# Reading an Antibody Interface on a CoA-Binding Protein

The target is a CoA-binding protein from *Veillonella montpellierensis*; the sequence shown may be one domain of it.

Target sequence: MTIEEALKKDVVWAVLGATPKENKFGFKLYKRLKSYGYEVYPVNPNAEQVDGDICYSTLTDIPKVVDIVNVVVPEQVGVAAMSECEKLGISTVWLQPGADTDAVINAAKERNINVIIDCVLVQLP

Starting antibody Fv, heavy chain (H:) and light chain (L:), each numbered sequentially: VH: EVQLVESGGGLVKPGGSLKLSCAASGFTDDDDDLSWVRQTPEKRLEWVAMIDVDYNVTYYPDSVKGRFTISRDNAKNTLYLQMSSLRSEDTAMYYCARAAYDNGFEYWGQGTLVTVSS VL: DIQMTQSPASQSASLGESVTITCLASQTISENLAWYQQKPGKSPQLLIYAADELADGVPSRFSGSGSGTKFSFKISSLQAEDFVSYYCQQATLTFWTFGGGTKLEIK

Here is the predicted structure of the unmutated complex.
């Protein structure tokens, strides 16, 4: 999946690391995808809602099939998420700047997960 | 009234240890990412430790990894920096900082001076 | 590690002039850049976050711009209190690095 394909309007997103804190990237990423009309689900084990929407504790808890995960979490969480993506059949991840460590990239590659390294906020101005 | 107050700085010999404290008060939100940032005598600013509060994960640059440990005590609303195997290049003013924004430290303490010399 | 190259290291200017300070990142940091002011003997103070957003209470004569790898910080109509030091900082998720600083001096 290329960047162009990921930005098609019928693609279903999750934001791993979404947060209700409006000054944080996890909020801005979630809200930006939502405001562009994407179907998007916020994931954070420590939040019940993001931008007034139900937040899920894990990717597995999302009640829909997700096509792409936008990753904005610490390295250890990002590495663990690649195993969860594999189990769920999620074959594309979008790593935000700072979430794109070698450990996360290697964990994705080991599981045949396609990796995009870019910023959603730049692609959706 | 929001405050961050560092303490525990002082003079220490190379190879020594020191524990810094940062008392936080007046914050109305849950604490977010808490960090230690140091300023060297050459006025360079260097981030040296952070806790991500959502995932409780700690981070360190290579210059201090294995020698410094950040921790916090939520009951006391206090952040700590345990420093060991100190070197002369660790001489700096150590600030406690809180990131109210992902890409900016809005709140800083006054700093506590650590001097590492023979 | 993302290296931040801040220039100039020092700059002279007169009251009422404008100055621009530049930071270059060694790789893309999108908009994850902050600017700080530091007065002598004080801790740094946040002026700009997310490359171009003013922090609360910061005068409008301060502005920031840029995205990707090149960022600019501008002070319009310099006041006497502005002749101090300034730092940029990248703040991606895991490593936060500062530019080398710029000391602004009155002519």
């Amino acid at each position: 999946m290329t960047i162009e394909e990921a930005l098609k309007k019928d693609v279903v997103w999750a934001v791993l690391g979404a947060t209700p804190k409006e000054n944080k990237f996890g909020f801005k990423l979630y809200k930006r995808l939502k405001s562009y009309g994407y179907e998007v689900y916020p994931v954070n084990p420590n939040a019940e809602q993001v931008d007034g929407d139900i937040c899920y504790s894990t990717l597995t808890d999302i009640p829909k099939v997700v096509d792409i995960v936008n990753v904005v979490v610490p390295e250890q969480v990002g590495v663990a998420a690649m195993s969860e993506c594999e189990k769920l059949g999620i074959s594309t991840v979008w790593l935000q700047p700072g979430a794109d460590t070698d450990a996360v990239i290697n964990a994705a590659k080991e599981r045949n997960i396609n990796v995009i390294i870019d910023c959603v906020l730049v692609q959706l101005p | 009234e929001v405050q961050l107050v560092e303490s525990g700085g002082g003079l220490v010999k190379p190879g020594g240890s020191l524990k810094l404290s940062c008392a936080a008060s007046g914050f109305t939100d849950d604490d977010d990412d808490l960090s230690w940032v140091r300023q060297t005598p050459e006025k360079r600013l260097e981030w040296v430790a952070m806790i991500d509060v959502d995932y409780n994960v700690t981070y360190y640059p290579d210059s201090v990894k294995g020698r410094f440990t950040i921790s916090r005590d939520n009951a006391k609303n206090t952040l700590y920096l345990q420093m060991s195997s100190l070197r002369s290049e660790d001489t700096a003013m150590y600030y406690c900082a809180r990131a109210a924004y992902d890409n900016g430290f809005e709140y800083w303490g006054q700093g506590t001076l650590v001097t590492v010399s023979s | 590690d993302i290296q931040m190259t801040q220039s100039p290291a020092s700059q002279s200017a007169s009251l009422g002039e404008s100055v621009t300070i530049t930071c270059l990142a060694s790789q893309t940091i999108s908009e994850n850049l902050a600017w700080y002011q530091q007065k002598p003997g004080k801790s740094p103070q946040l002026l700009i976050y997310a490359a171009d957003e003013l922090a609360d209470g910061v005068p409008s004569r301060f502005s920031g711009s840029g995205s990707g790898t090149k960022f600019s910080f501008k002070i319009s109509s310099l006041q006497a209190e502005d002749f101090v030091s300034y730092y940029c900082q990248q703040a991606t998720l895991t490593f936060w690095t500062f530019g080398g600083g710029t000391k602004l001096e009155i002519k």

Binder residues carry the prefix H: or L:, and target residues carry none. Every structure and every effect on binding described here was computed from models, and none has been tested by experiment.

## CDR-H2 and the CDR-L3 tip

The first variant carried H:D54E/L:T94F, one mutation in CDR-H2 and one in CDR-L3. It was predicted to improve binding over the starting design and became the working design. H:D54 had made only a hydrogen bond from its backbone to N46. H:E54 kept that bond and added hydrogen bonds to T19 and N44. On the light chain, the side chain of L:T94 had bonded to the backbone of G98; L:F94 gave that up and packed against V73 and P74 instead. A likely reason is that glutamate, one carbon longer than aspartate, reached polar partners that aspartate did not, while the phenyl ring suited a nonpolar patch. The two changes came together, so neither can be credited alone.

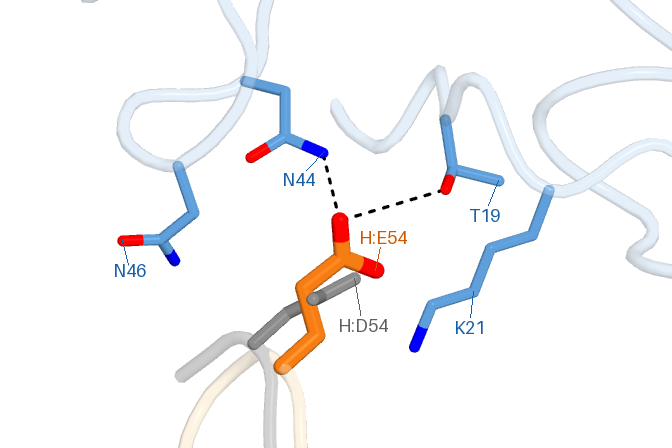
Close-up of H:D54E with target residues T19, K21, N44 and N46; the old side chain is gray, the new one orange and the target blue. In every panel, a dashed line is a polar contact in that particular model; the discussion ignores those that don't recur across predictions.

Next came H:Y55W/H:Y59I, both in CDR-H2. The calculation favored this pair by a large margin, and both mutations were carried forward. H:Y55 had been resting on V73, P74 and V77. H:W55 held all three and extended its contacts to G17, N44 and P45. H:Y59 had touched P74, and H:I59 did the same with a smaller side chain. The broader aromatic surface of tryptophan probably suited this proline- and valine-rich patch, although the share owed to H:I59 could not be read from this variant.

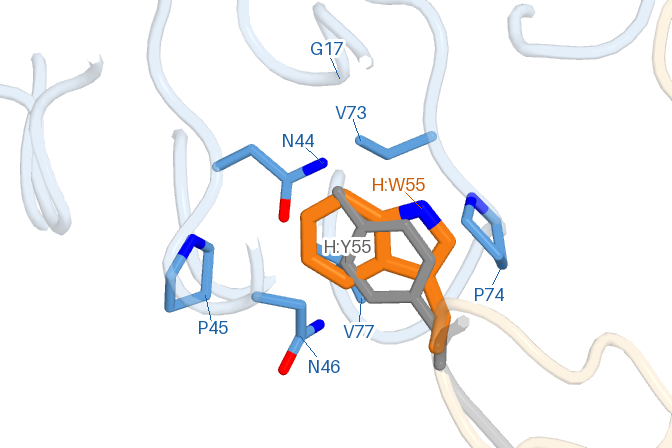
Close-up of H:Y55W with target residues G17, N44, P45, N46, V73, P74 and V77.

## Around the CDR-H2 anchor

The variant H:I59Y/H:A99S restored the original tyrosine at H:59 and altered a CDR-H3 residue. It was predicted to impair binding, so the working design kept H:I59 and H:A99. H:Y59 still packed against P74, just as H:I59 had, and position H:99 had no steady contact with the target either before or after. The listed contacts therefore do not explain the loss. The result agrees with isoleucine being acceptable at H:59, but H:A99S was changed at the same time and leaves some doubt.

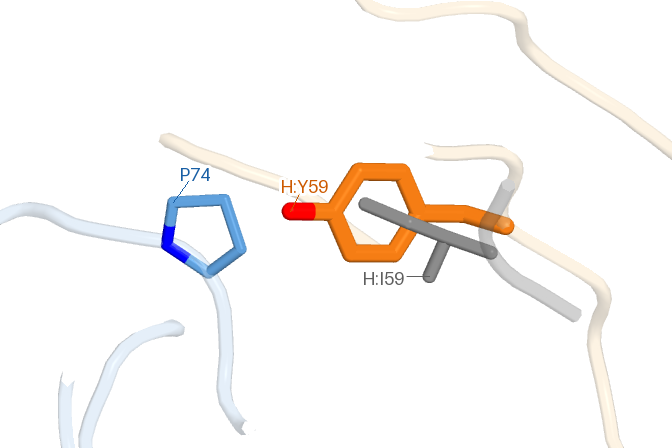
Close-up of H:I59Y with target residue P74.

H:E54N/H:V57T changed two CDR-H2 positions. This variant was disfavored by the calculation, and the working design stood. There, H:E54 hydrogen-bonded to T19 and N44, formed a salt bridge with K24, and bonded to N46 through its backbone. H:N54 kept the N44 and N46 bonds but lost T19 and the salt bridge. H:T57 stayed against P74, as H:V57 had been, and gained a hydrogen bond to Q76. Asparagine has no charge to offer K24, which may be why the new bond to Q76 did not make up the difference.

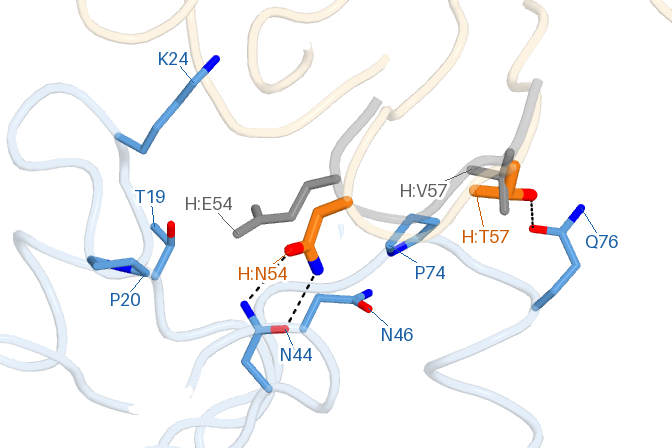
Close-up of H:E54N/H:V57T with target residues T19, P20, K24, N44, N46, P74 and Q76.

H:T58N/L:F94L paired a CDR-H2 mutation with one in CDR-L3. Binding was predicted to weaken, and neither mutation was kept. Position H:58 made only slight contact with Q76, whichever residue it held. At L:94, phenylalanine had covered V73 and P74, while leucine reached only P74. Elsewhere, H:D31 gained a salt bridge and a backbone hydrogen bond to K21, and L:L93 picked up V73. Leucine is nonpolar but lacks an aromatic ring, a plausible reason for the poorer result if L:94 was the source.

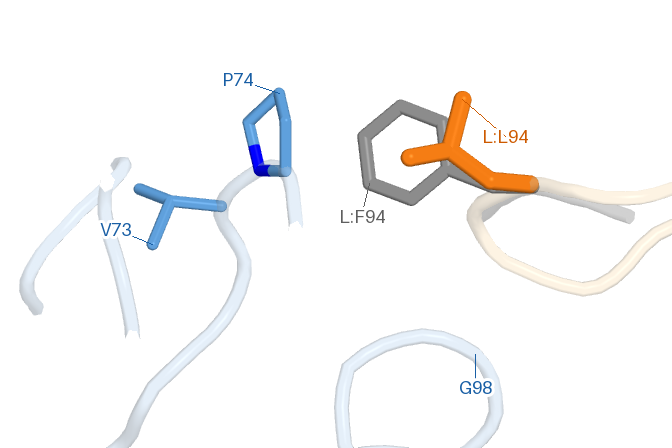
Close-up of L:F94L with target residues V73, P74 and G98.

## CDR-L3 and CDR-H3 against the target loops

The variant H:E54Y/L:L93H was predicted to impair binding severely, and the working design was unchanged. H:Y54 kept the backbone bond to N46 and packed against that residue, but the contacts to T19, N44 and K24 all disappeared. In CDR-L3, L:L93 had touched F25, V72, G98 and A99; L:H93 retained only V72. Tyrosine brings bulk where glutamate brought a negative charge, a poor exchange beside a lysine. Both positions lost contacts, however, so the damage cannot be divided between them.

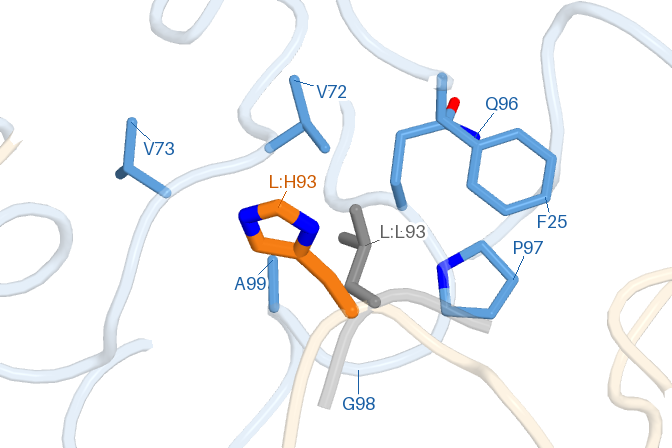
Close-up of L:L93H with target residues F25, V72, V73, Q96, P97, G98 and A99.

H:D102T/L:F95Y changed one residue in CDR-H3 and one in CDR-L3. The predicted effect was close to neutral, and the working design was retained. H:D102 had packed against F25. H:T102 kept F25, added K24, and formed hydrogen bonds to N23 and K28. L:Y95 touched T101 exactly as L:F95 had. A small polar residue seems able to stand in for aspartate at H:102, perhaps because the new hydrogen bonds offset the lost charge.

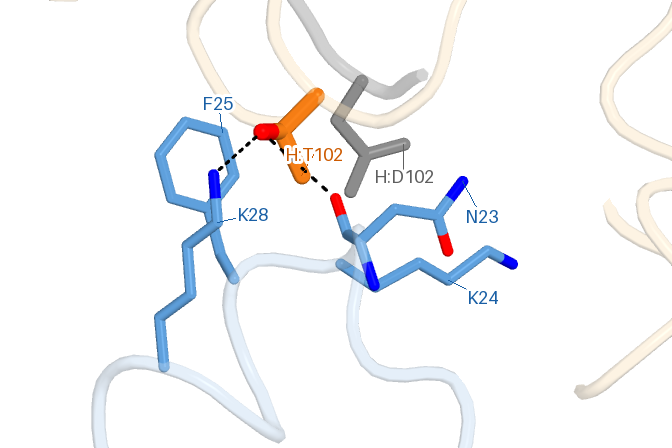
Close-up of H:D102T with target residues N23, K24, F25 and K28.

H:W55S/H:N103W removed the tryptophan from CDR-H2 and placed another in CDR-H3. The calculation disfavored it heavily, and the working design stayed as it was. H:W55 had spanned G17, N44, P45, V73, P74 and V77, whereas H:S55 kept only P74. At H:103, a faint contact with F25 became an equally faint one with N23, so the new tryptophan found little to rest on. H:E54 did gain a salt bridge with K21. Serine is too small and polar to cover this nonpolar patch, the most likely reason for the drop.

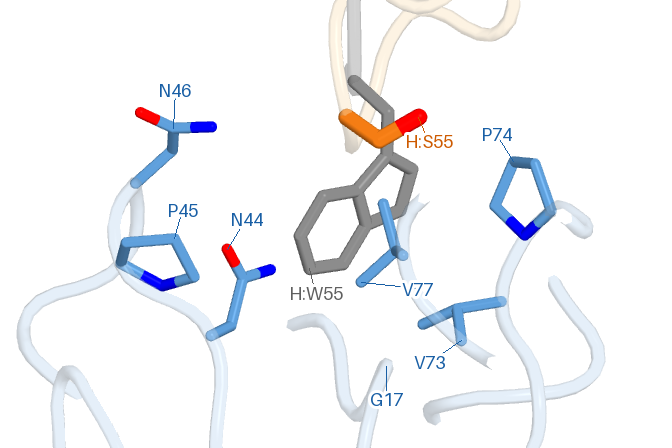
Close-up of H:W55S with target residues G17, N44, P45, N46, V73, P74 and V77.

H:Y101N/L:L93Q made CDR-H3 and CDR-L3 more polar. Predicted binding was about level with that of the working design, which was kept. H:N101 packed against N23, as H:Y101 had. L:Q93 held on to F25 and V72 but released G98 and A99. Two contacts appeared elsewhere: a backbone hydrogen bond from H:D31 to K21, and a salt bridge between H:K65 and E75. These may have balanced the lost packing. An uncharged polar side chain was at least tolerated at L:93 in this setting.

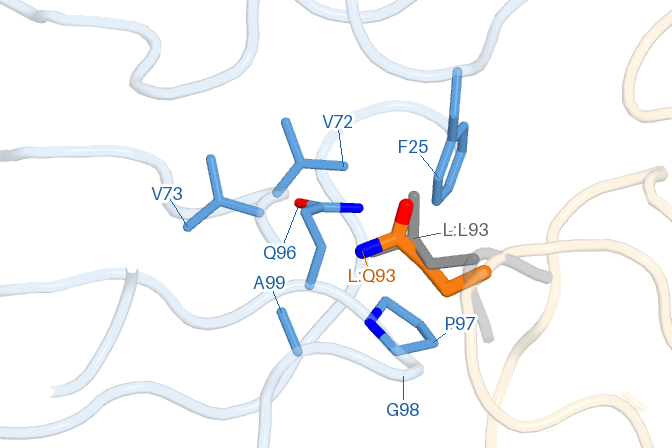
Close-up of L:L93Q with target residues F25, V72, V73, Q96, P97, G98 and A99.

## CDR-H2 once more, with CDR-L1

H:W55F/L:N32D exchanged one aromatic residue for another in CDR-H2 and added a negative charge in CDR-L1. The outcome was predicted to be nearly unchanged, and the mutations were not adopted. H:F55 still covered P45, V73, P74 and V77, losing only G17 and N44. L:D32 kept the packing on F25 that L:N32 had provided and gained a salt bridge with K28. Phenylalanine is smaller than tryptophan but still aromatic, which fits the mild effect. The new salt bridge could also have hidden a small cost at H:55.

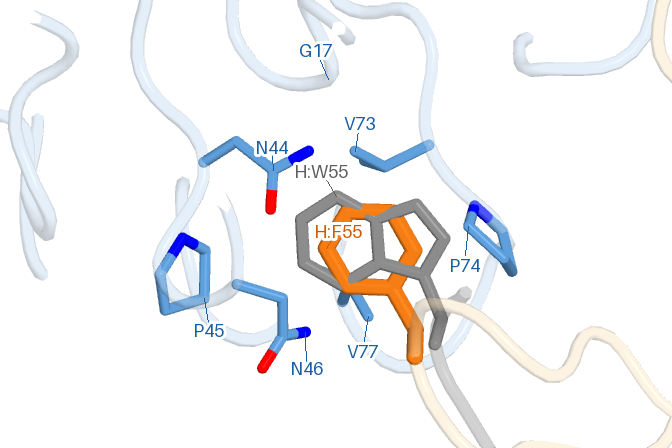
Close-up of H:W55F with target residues G17, N44, P45, N46, V73, P74 and V77.

H:E54Y/H:V57W put two large aromatic residues into CDR-H2. Binding was predicted to suffer badly, and the working design remained in place. H:Y54 kept its backbone bond to N46 and packed on P20, but lost T19, N44 and the salt bridge with K24. H:W57 touched V73 as well as P74, where H:V57 had touched P74 alone. Meanwhile H:W55 lost P74 and V77, and a new salt bridge from H:D52 to K24 did not rescue the variant. Crowding is a reasonable inference: the added bulk may have displaced the tryptophan already there.

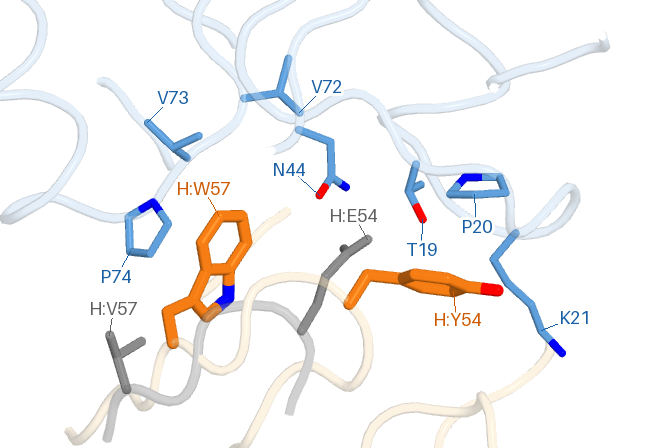
Close-up of H:E54Y/H:V57W with target residues T19, P20, K21, N44, V72, V73 and P74.

## Neighbors in CDR-L3, and the charged loops

L:L93I/L:F94I placed isoleucine at two adjacent CDR-L3 positions. The variant was disfavored by the calculation, and the working design was kept. L:I93 still packed against V72, G98 and A99 but no longer reached F25. L:I94 lost both V73 and P74, leaving a slight contact with G98. Isoleucine is as nonpolar as the residues it replaced, so greasiness alone was evidently not enough; the missing aromatic ring at L:94 may have mattered more.

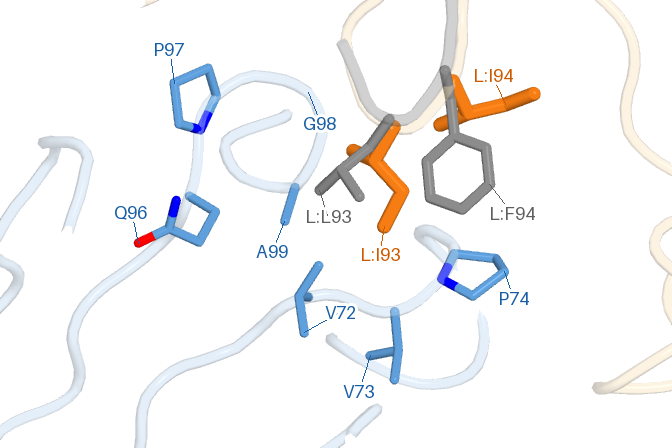
Close-up of L:L93I/L:F94I with target residues V72, V73, P74, Q96, P97, G98 and A99.

L:T28S/L:L93K combined a mild change in CDR-L1 with a charged residue in CDR-L3. It was predicted to impair binding, and neither mutation was carried on. L:T28 had lightly touched P97 and V122, and L:S28 kept only the first. L:K93 held V72 but lost F25, G98 and A99. A salt bridge gained between H:D102 and K24 did not restore the balance. A positive charge is poorly matched to the nonpolar residues around L:93, which probably contributed.

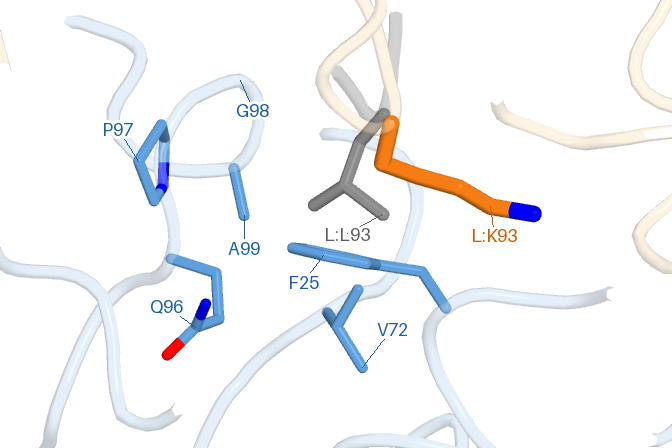
Close-up of L:L93K with target residues F25, V72, Q96, P97, G98 and A99.

H:E54S/L:F94V shortened side chains in CDR-H2 and CDR-L3. A large loss of binding was predicted, so the working design stood. H:S54 kept only the backbone bond to N46, with T19, N44 and K24 all lost. L:V94 gave up V73 and P74 and only grazed G98. New contacts from H:D52 to P74, from H:D102 to K24 and from L:L93 to V73 were not enough to compensate. Serine has neither the charge nor the length of glutamate, and valine has no ring, so both positions plausibly contributed.

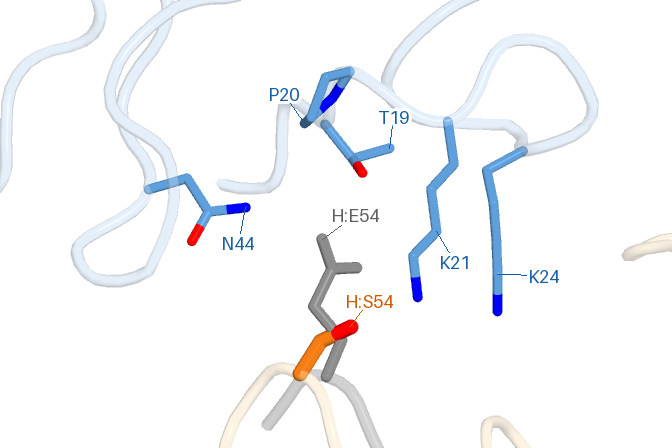
Close-up of H:E54S with target residues T19, P20, K21, K24 and N44.

H:V57L/H:D102N changed CDR-H2 and CDR-H3. This variant too was predicted to bind less well, and the working design was left unaltered. H:L57 kept P74 and added Q76. H:N102 lost the packing on F25 but gained a backbone-to-backbone hydrogen bond with N23 and a hydrogen bond to K28. On paper these contacts look no poorer than before, so they do not explain the result.

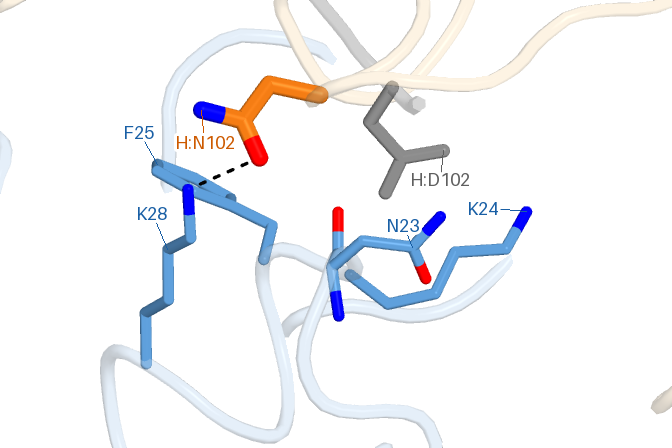
Close-up of H:D102N with target residues N23, K24, F25 and K28.

## The final complex

The best design overall was the one reached with H:D54E/L:T94F followed by H:Y55W/H:Y59I. It was predicted to bind far better than the starting design, and its modeled interface was a confident one.

Final design: VH: EVQLVESGGGLVKPGGSLKLSCAASGFTDDDDDLSWVRQTPEKRLEWVAMIDVEWNVTIYPDSVKGRFTISRDNAKNTLYLQMSSLRSEDTAMYYCARAAYDNGFEYWGQGTLVTVSS VL: DIQMTQSPASQSASLGESVTITCLASQTISENLAWYQQKPGKSPQLLIYAADELADGVPSRFSGSGSGTKFSFKISSLQAEDFVSYYCQQATLFFWTFGGGTKLEIK

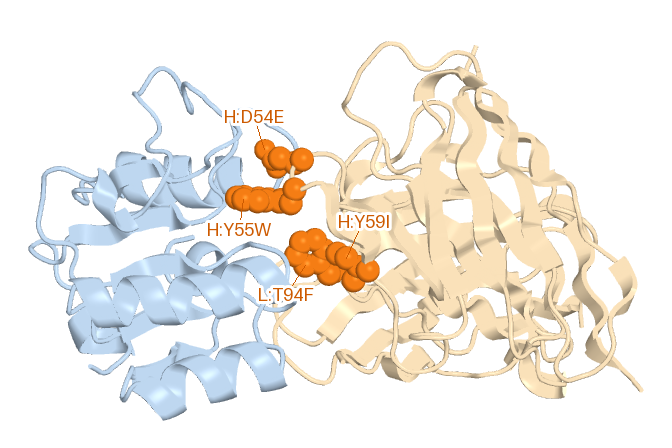
The whole final complex, with the target pale blue, the binder pale orange, and the side chains that differ from the start shown as orange spheres.

## What this target wants from a binder

The predictions favor a large aromatic residue at H:55, over the patch formed by P45, V73, P74 and V77. Tryptophan was the residue kept, phenylalanine came out about level, and serine was heavily disfavored, though each was tested alongside another mutation.

At H:54 they favor glutamate, which can meet K24, T19 and N44 together. Every variant that replaced it with asparagine, serine or tyrosine was predicted to be worse, again always with a partner mutation.

At L:94 they favor phenylalanine against V73 and P74. Leucine, isoleucine and valine all appeared in weaker variants, which suggests that an aromatic ring, not just a nonpolar side chain, is useful there.

L:93 is less clear. Leucine is a sound choice and glutamine seemed tolerable, while histidine, lysine and isoleucine appeared only in disfavored variants. At H:57, valine is the cautious choice, since threonine, leucine and tryptophan all came with losses. Isoleucine at H:59 has modest support. H:102 looks more forgiving: threonine was about neutral, and the asparagine result is clouded by its partner.

The things to avoid, on these predictions, are small polar residues at H:55, loss of the negative charge at H:54, added bulk at H:54 and H:57, and a positive charge at L:93.